Mutations in a minibinder against a Rhodosalinus Lrp/AsnC regulator

The binder covers an exposed β-strand, a neighbouring helix and the loop between them on an Lrp/AsnC family transcriptional regulator from Rhodosalinus. The target sequence, which may represent one domain of the protein, is: MLDDLDRRLLRQLQADPGQSLAALAERAATAPSVASRRLARLRAAGVLRGTRAVIDWRALGWSVEVSLRFTLDKTQPNAFDEFIAAARAVPEVLEIQTFLGSVDARLAVIARDMGHYQRIYRERILTLPHIADIEALMHVARIKDAEALPL

The starting design is a minibinder of 64 residues: MNDDDDDDYLLLLRTVFNREDVRLLKAVHRIAEETGSEEDYEAYVRLFDYLYGSNMQIIVVKVN

Here is the predicted structure of the unmutated complex.
Amino acid sequence: MLDDLDRRLLRQLQADPGQSLAALAERAATAPSVASRRLARLRAAGVLRGTRAVIDWRALGWSVEVSLRFTLDKTQPNAFDEFIAAARAVPEVLEIQTFLGSVDARLAVIARDMGHYQRIYRERILTLPHIADIEALMHVARIKDAEALPL
Amino acid sequence: MNDDDDDDYLLLLRTVFNREDVRLLKAVHRIAEETGSEEDYEAYVRLFDYLYGSNMQIIVVKVN
């Protein structure tokens, strides 16, 4: 269970994961040695899973981002597992979610341009098993992309 | 507020392949894979291009 200090540390880490331990501790109103031990505990418990670089894909020439929504033909019992396994192998698929509802699965796809996207679609997406139908929504703008818990 | 200026609109690009479209595309692709024929793969690409263009929508959505 997270206590108040744990929450303050995680809040500050979400705001600026690159800050020094000293700055993090100061902003969380604790000593650096205390912050260090608490973060180590959170890592060992699997609560703090790590950090990662966040890269502007458009700056690197990846100008197309698409959300693909699928319904699957679920007549076979392994339809979801087989679809997911195949989708995980597609490099341009960056996210996979499954749902309970009218949409069964969603894939986030990136591509350099429309021609590249259409090749991925033809060669890697339409070949996925158990597809019933597909709706593709091209991203126009990302209005909010918060990965911060409201601690 | 009665704000209707151009900044209130988004363009969305949407395509849909229904069950029949997907079935047809997969059948034509399977034929191309089985024959290994460049002509059969080109037929698959032409079918894809036709259906993609036919099923594409540009949707203007007012945001407020």

Its first strand pairs with the target strand, its second helix lies against the loop, and its third helix meets the target helix. All structures and binding effects described here come from calculation, not experiment. Each design is made from the best design so far and compared with it, and mutations carry forward only where stated.

Leu13→Thr/Val45→Glu is predicted to impair binding. Binder residue 13 keeps its backbone hydrogen bond to target Met138 but stops packing against it. Glu45 forms a salt bridge with target Arg122, yet sits near the like charge of target Glu123, which loses its hydrogen bond to binder Tyr41. Lost packing, repulsion or both could be responsible.

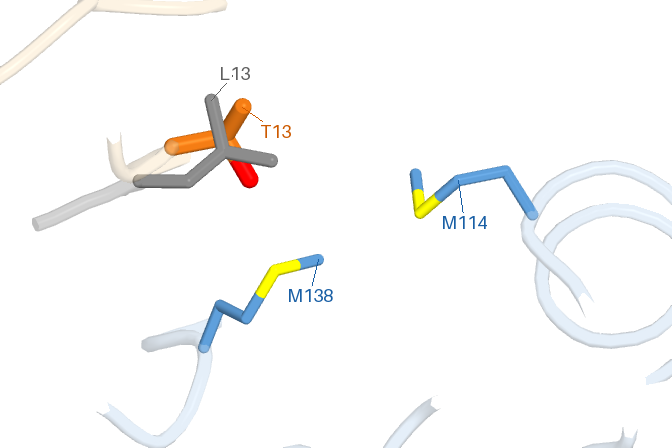
Leu13→Thr beside target Met114 and Met138, with the old side chain gray, the new one orange and target residues blue. Throughout, dashed lines are the polar contacts of just the one model drawn; some don't hold up in repeat predictions, and the text doesn't count them.

Val22→Ala is strongly disfavored by the calculation. Valine, on the binder's second helix, rests against Ile131 in the target loop, whereas the alanine variant cannot be placed reliably on the target. A lone methyl group is probably too small to maintain this hydrophobic contact.

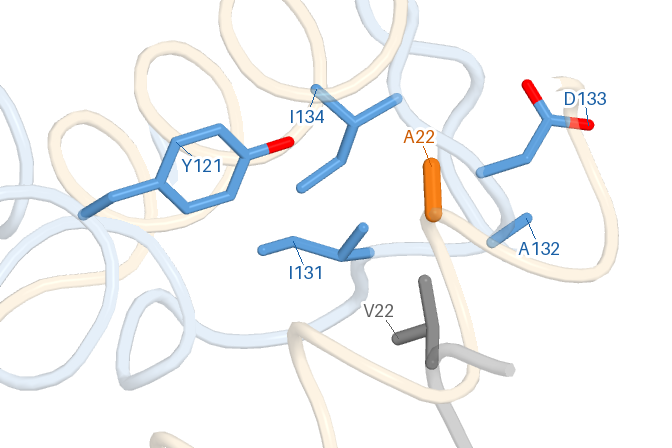
Val22→Ala laid onto the earlier design's pose, near target Tyr121 and Ile131 to Ile134.

With Thr15→Ile, the design is predicted to bind far more weakly. Threonine pairs with target Ala136 through the backbone, and no dependable complex emerges with isoleucine. A backbone bond does not explain a side-chain preference, though the extra bulk or missing hydroxyl may matter.

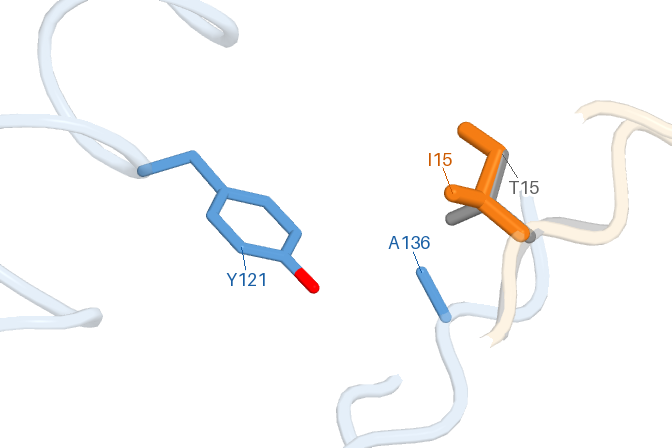
Thr15→Ile next to target Tyr121 and Ala136.

Val16→His is predicted to improve binding. Valine, on the binder's first strand, touches only target Glu135. Histidine keeps that contact and also lies against target Asp133, forming a hydrogen bond with it. A polar ring that can donate a hydrogen bond seems better suited to this acidic patch than a small hydrocarbon. His16 is carried forward.

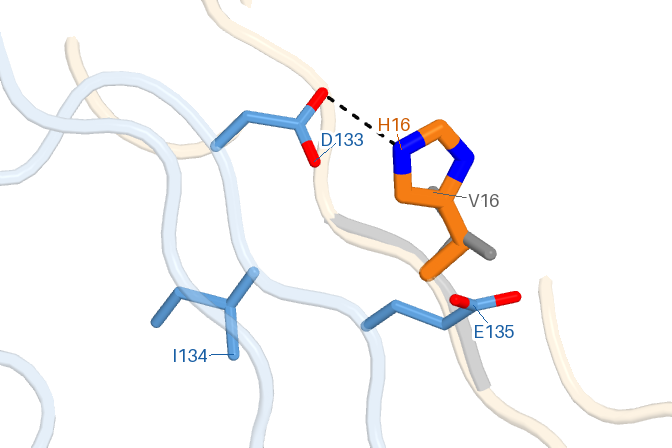
Val16→His alongside target Asp133, Ile134 and Glu135.

The calculation disfavors Leu10→Gly/Leu25→Val. Glycine gives up leucine's contact with target Ala141, while Val25 still reaches target Leu126. Other contacts shift, including the loss of binder Tyr41's hydrogen bond to target Glu123. A more flexible strand or a shorter side chain against the loop could be the cause, but the effects cannot be separated.

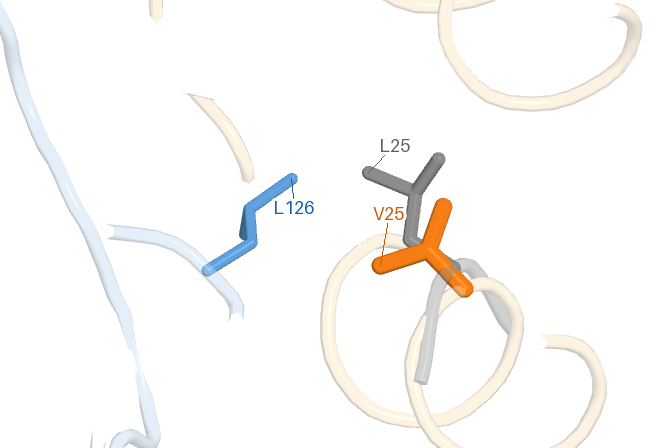
Leu25→Val beside target Leu126.

Asn18→Phe/Val22→Arg is predicted to diminish binding sharply. Beforehand, Asn18 only grazes target Ala132 and Asp133, and Val22 sits against target Ile131 and Ala132. Afterwards the binding mode is uncertain. A long, charged arginine plausibly fits this nonpolar spot poorly, although the phenylalanine may contribute.

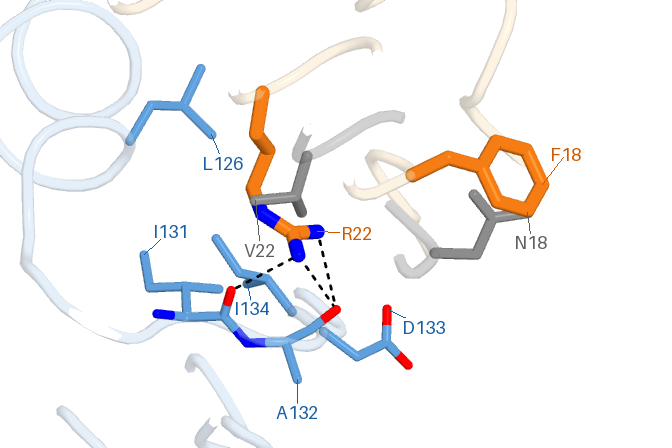
Asn18→Phe/Val22→Arg near target Leu126 and Ile131 to Ile134.

The Tyr44→Phe design is predicted to bind much worse. The ring, on the binder's third helix, still lies against target Arg122, but without the hydroxyl it cannot hydrogen-bond to that residue's backbone. Binder Val63 also loses contact with target Ile143. Since the mutation removes only the hydroxyl, that hydrogen bond appears to be an important anchor.

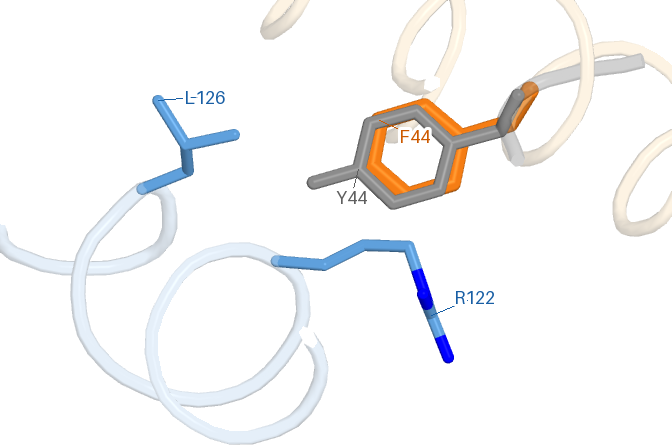
Tyr44→Phe with target Arg122 and Leu126.

Val22→Glu/Phe48→His is predicted to impair binding severely. Val22 normally meets target Ile131 and Ala132, and Phe48 nestles among target Gln118, Tyr121, Arg122 and Leu126. The variant has no well-defined position on the target. Both mutations put polar groups into hydrophobic packing, so either could account for the loss.

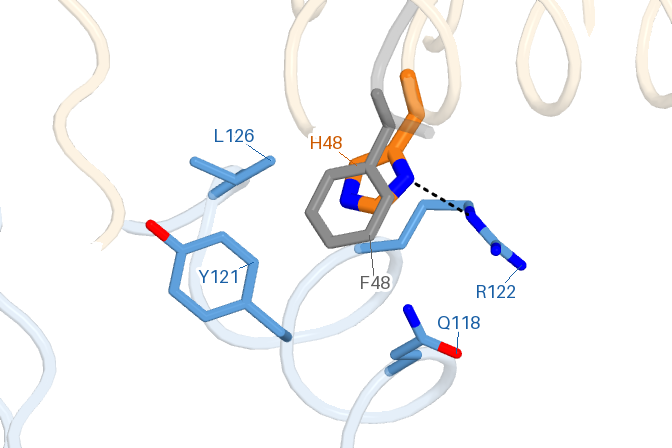
Phe48→His among target Gln118, Tyr121, Arg122 and Leu126.

His16→Ile/Arg19→Leu is heavily disfavored by the calculation. Ile16 touches target Glu135, as valine did, but loses histidine's hydrogen bond and packing with target Asp133. Leu19 retains the backbone bond to target Ala132, packs against it and adds a backbone hydrogen bond to Asp133. Losing histidine is a plausible cost, but removing arginine's charge may matter too.

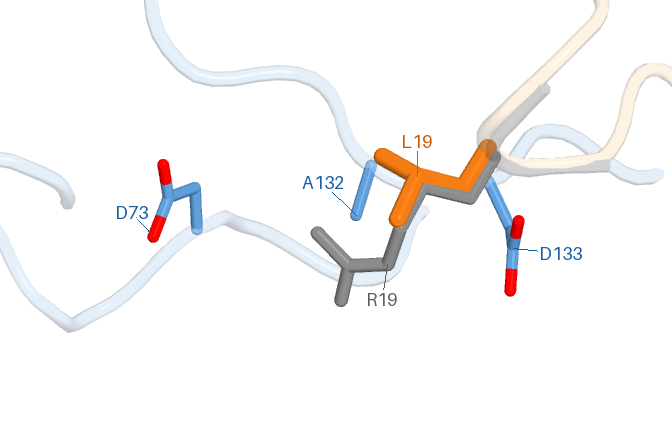
Arg19→Leu near target Asp73, Ala132 and Asp133.

Asn18→Asp is predicted to leave binding about the same. Either side chain in this binder loop merely brushes target Ala132 and Asp133, which may be why the added charge matters little. The best design so far keeps Asn18.

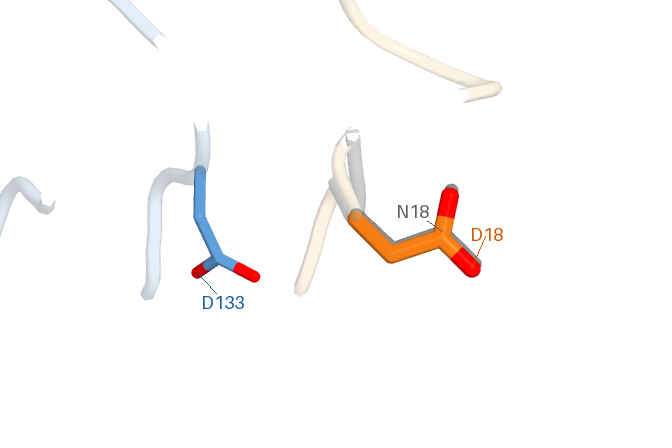
Asn18→Asp beside target Asp133.

Tyr52→His makes little difference to predicted binding. Tyrosine lies against Met114, Tyr117 and Gln118 of the target helix, while the smaller histidine only skims the latter two. Elsewhere, binder Arg19 gains a salt bridge to target Asp73 and binder Phe17 loses contact with target Leu126. These changes may offset one another, and the mutation is not kept.

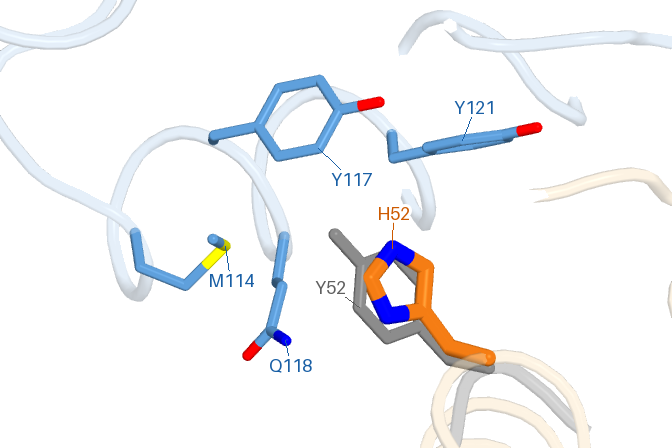
Tyr52→His with target Met114, Tyr117, Gln118 and Tyr121.

With Leu25→Lys, the design is predicted to bind far worse. Leucine makes a hydrophobic contact with target Leu126, and the lysine variant yields no trustworthy bound structure. The likely difficulty is burying a charge against a nonpolar side chain.

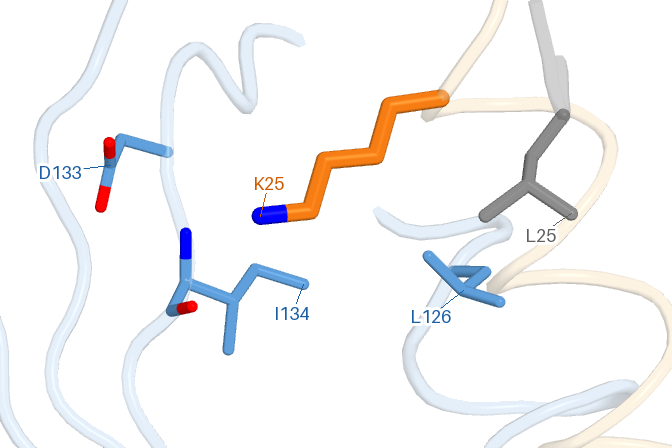
Leu25→Lys laid onto the earlier design's pose, near target Leu126, Asp133 and Ile134.

Val22→Met is predicted to diminish binding. Methionine keeps valine's contacts with target Ile131 and Ala132 and extends to Leu126 and Ile134. However, binder Lys26 stops packing against Ile131, and binder Tyr52 leaves target Met114. The longer side chain may disturb the surrounding fit, so touching more of the target need not help.

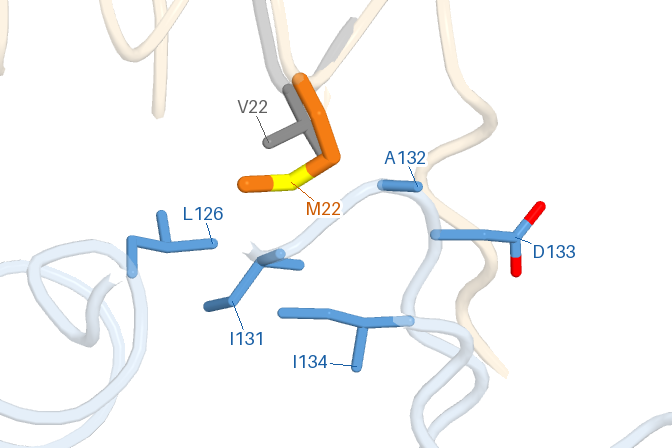
Val22→Met among target Leu126 and Ile131 to Ile134.

The Lys26→Tyr design is predicted to bind more weakly. Lysine hydrogen-bonds to the target backbone at Leu126 and Leu128. Tyrosine bonds to it at Leu128, His130 and Ile131, and both side chains rest on Ile131. Binder Leu10, Leu11 and Phe48 also lose some packing. A flexible, charged amine may suit the loop's carbonyls better than a rigid phenol does.

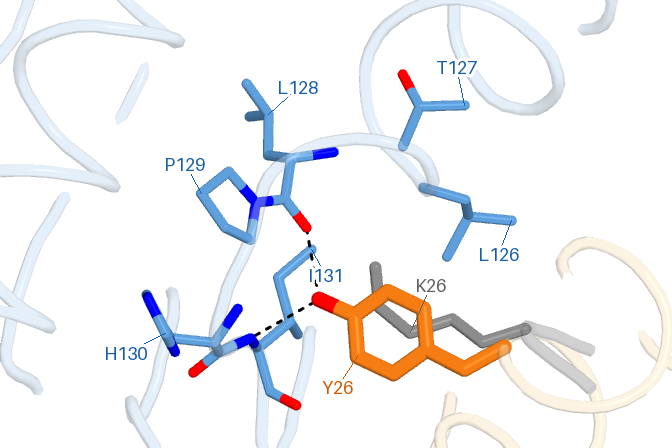
Lys26→Tyr along target Leu126 to Ile131.

Val22→Ala, now in a design containing His16, is again predicted to impair binding greatly. Valine contacts target Ile131 and Ala132, while alanine leaves the complex without a reliable arrangement. His16 apparently cannot compensate for the smaller side chain.

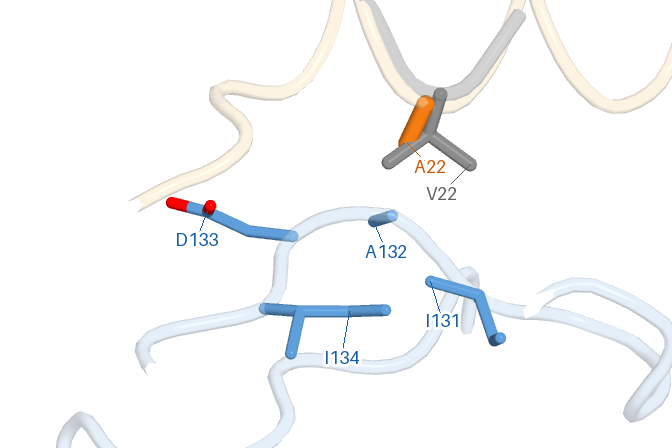
Val22→Ala beside target Ile131 to Ile134.

Leu10→Asp is predicted to boost binding. Leucine touches target Ala141, whereas aspartate lies against the neighbouring Arg142 and forms a salt bridge with it. Binder Leu12 also gains contact with target His139, although binder Val63 loses target Ile143. Charge pairing at this end of the strand probably outweighs the lost hydrophobic contact. Asp10 joins His16 in the best design so far.

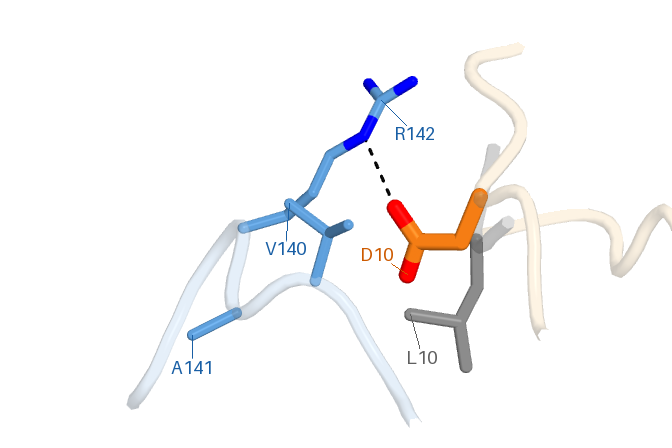
Leu10→Asp next to target Val140, Ala141 and Arg142.

The calculation strongly disfavors Leu12→Gln. Leucine packs against target His139, but glutamine makes only glancing contact with target Met138 and Val140. The salt bridge between binder Asp10 and target Arg142 disappears as well, suggesting that Leu12 helps hold this stretch of strand in position.

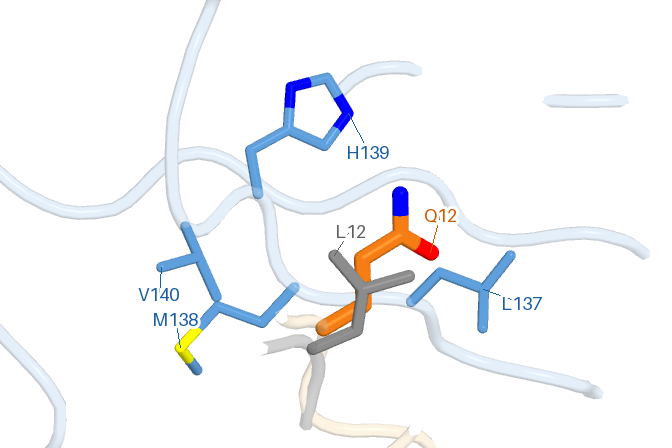
Leu12→Gln alongside target Leu137 to Val140.

With Asp49→Ser, the design is predicted to bind much more weakly. Aspartate scarcely reaches target Gln118 and Arg122, yet the serine variant has no clear binding mode. The contacts do not explain this result.

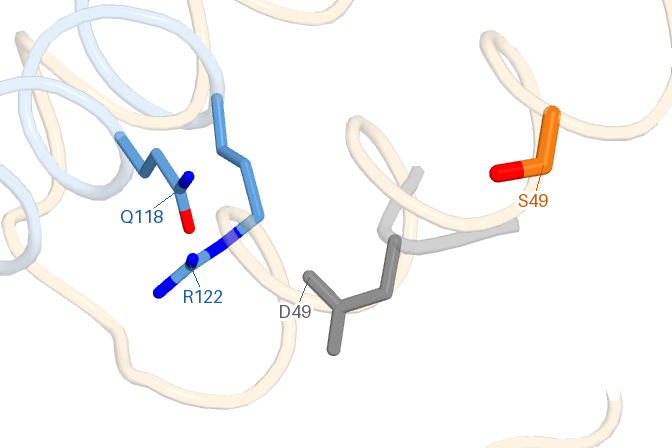
Asp49→Ser laid onto the earlier design's pose, near target Gln118 and Arg122.

The Asn18→Asp/Tyr52→Phe design is predicted to bind more tightly. Residue 18 stays at the fringe of target Ala132 and Asp133, and phenylalanine covers target Met114, Tyr117, Gln118 and Tyr121 just as tyrosine does, so the contacts offer no clear explanation. Asn18→Asp alone was neutral in an earlier design, hinting that the less polar ring helps, but Tyr52→Phe is never tested alone. Both mutations are kept.

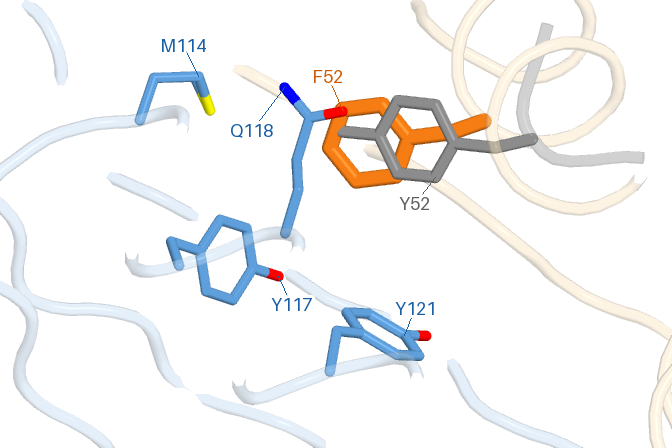
Tyr52→Phe among target Met114, Tyr117, Gln118 and Tyr121.

The best design overall carries Leu10→Asp/Val16→His/Asn18→Asp/Tyr52→Phe. Its interface is modelled with confidence, and it is predicted to bind far better than the starting design. Its sequence is: MNDDDDDDYDLLLRTHFDREDVRLLKAVHRIAEETGSEEDYEAYVRLFDYLFGSNMQIIVVKVN

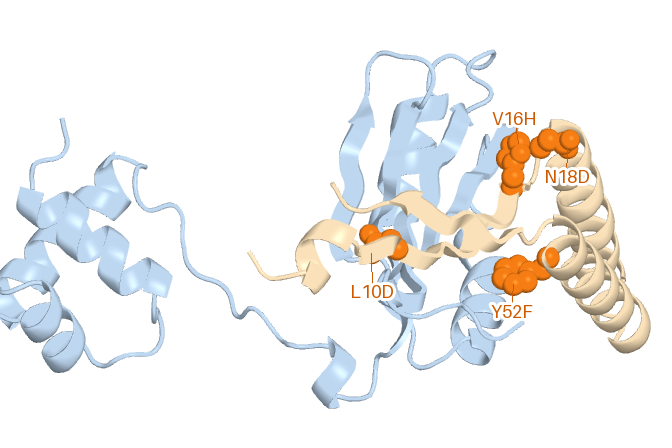
The final complex, with the target pale blue, the binder pale orange and side chains that differ from the start as orange spheres.

The predictions favor a binder that pairs its backbone with the target strand from Ala132 to Ile143 and matches the side chains along it. That means an acidic residue at binder position 10 for target Arg142, leucine at 12 against target His139, and histidine at 16 to hydrogen-bond with target Asp133. Binder Arg14 and Phe17 also contact the target, but their importance is untested.

Against the target loop, the calculation prefers valine's compact hydrophobic shape at binder position 22, leucine at 25 and lysine at 26 to reach the backbone. Against the target helix, it favors tyrosine with its hydroxyl at 44, and the best design has nonpolar aromatic rings at 48 and 52, though the evidence for those comes from paired mutations. Position 18 accepts asparagine or aspartate. The predictions argue against shrinking or lengthening binder Val22, placing charge in the hydrophobic patch around target Leu126 and Ile131, and assuming that binder Thr15 or Asp49 can be replaced because their side chains show little contact.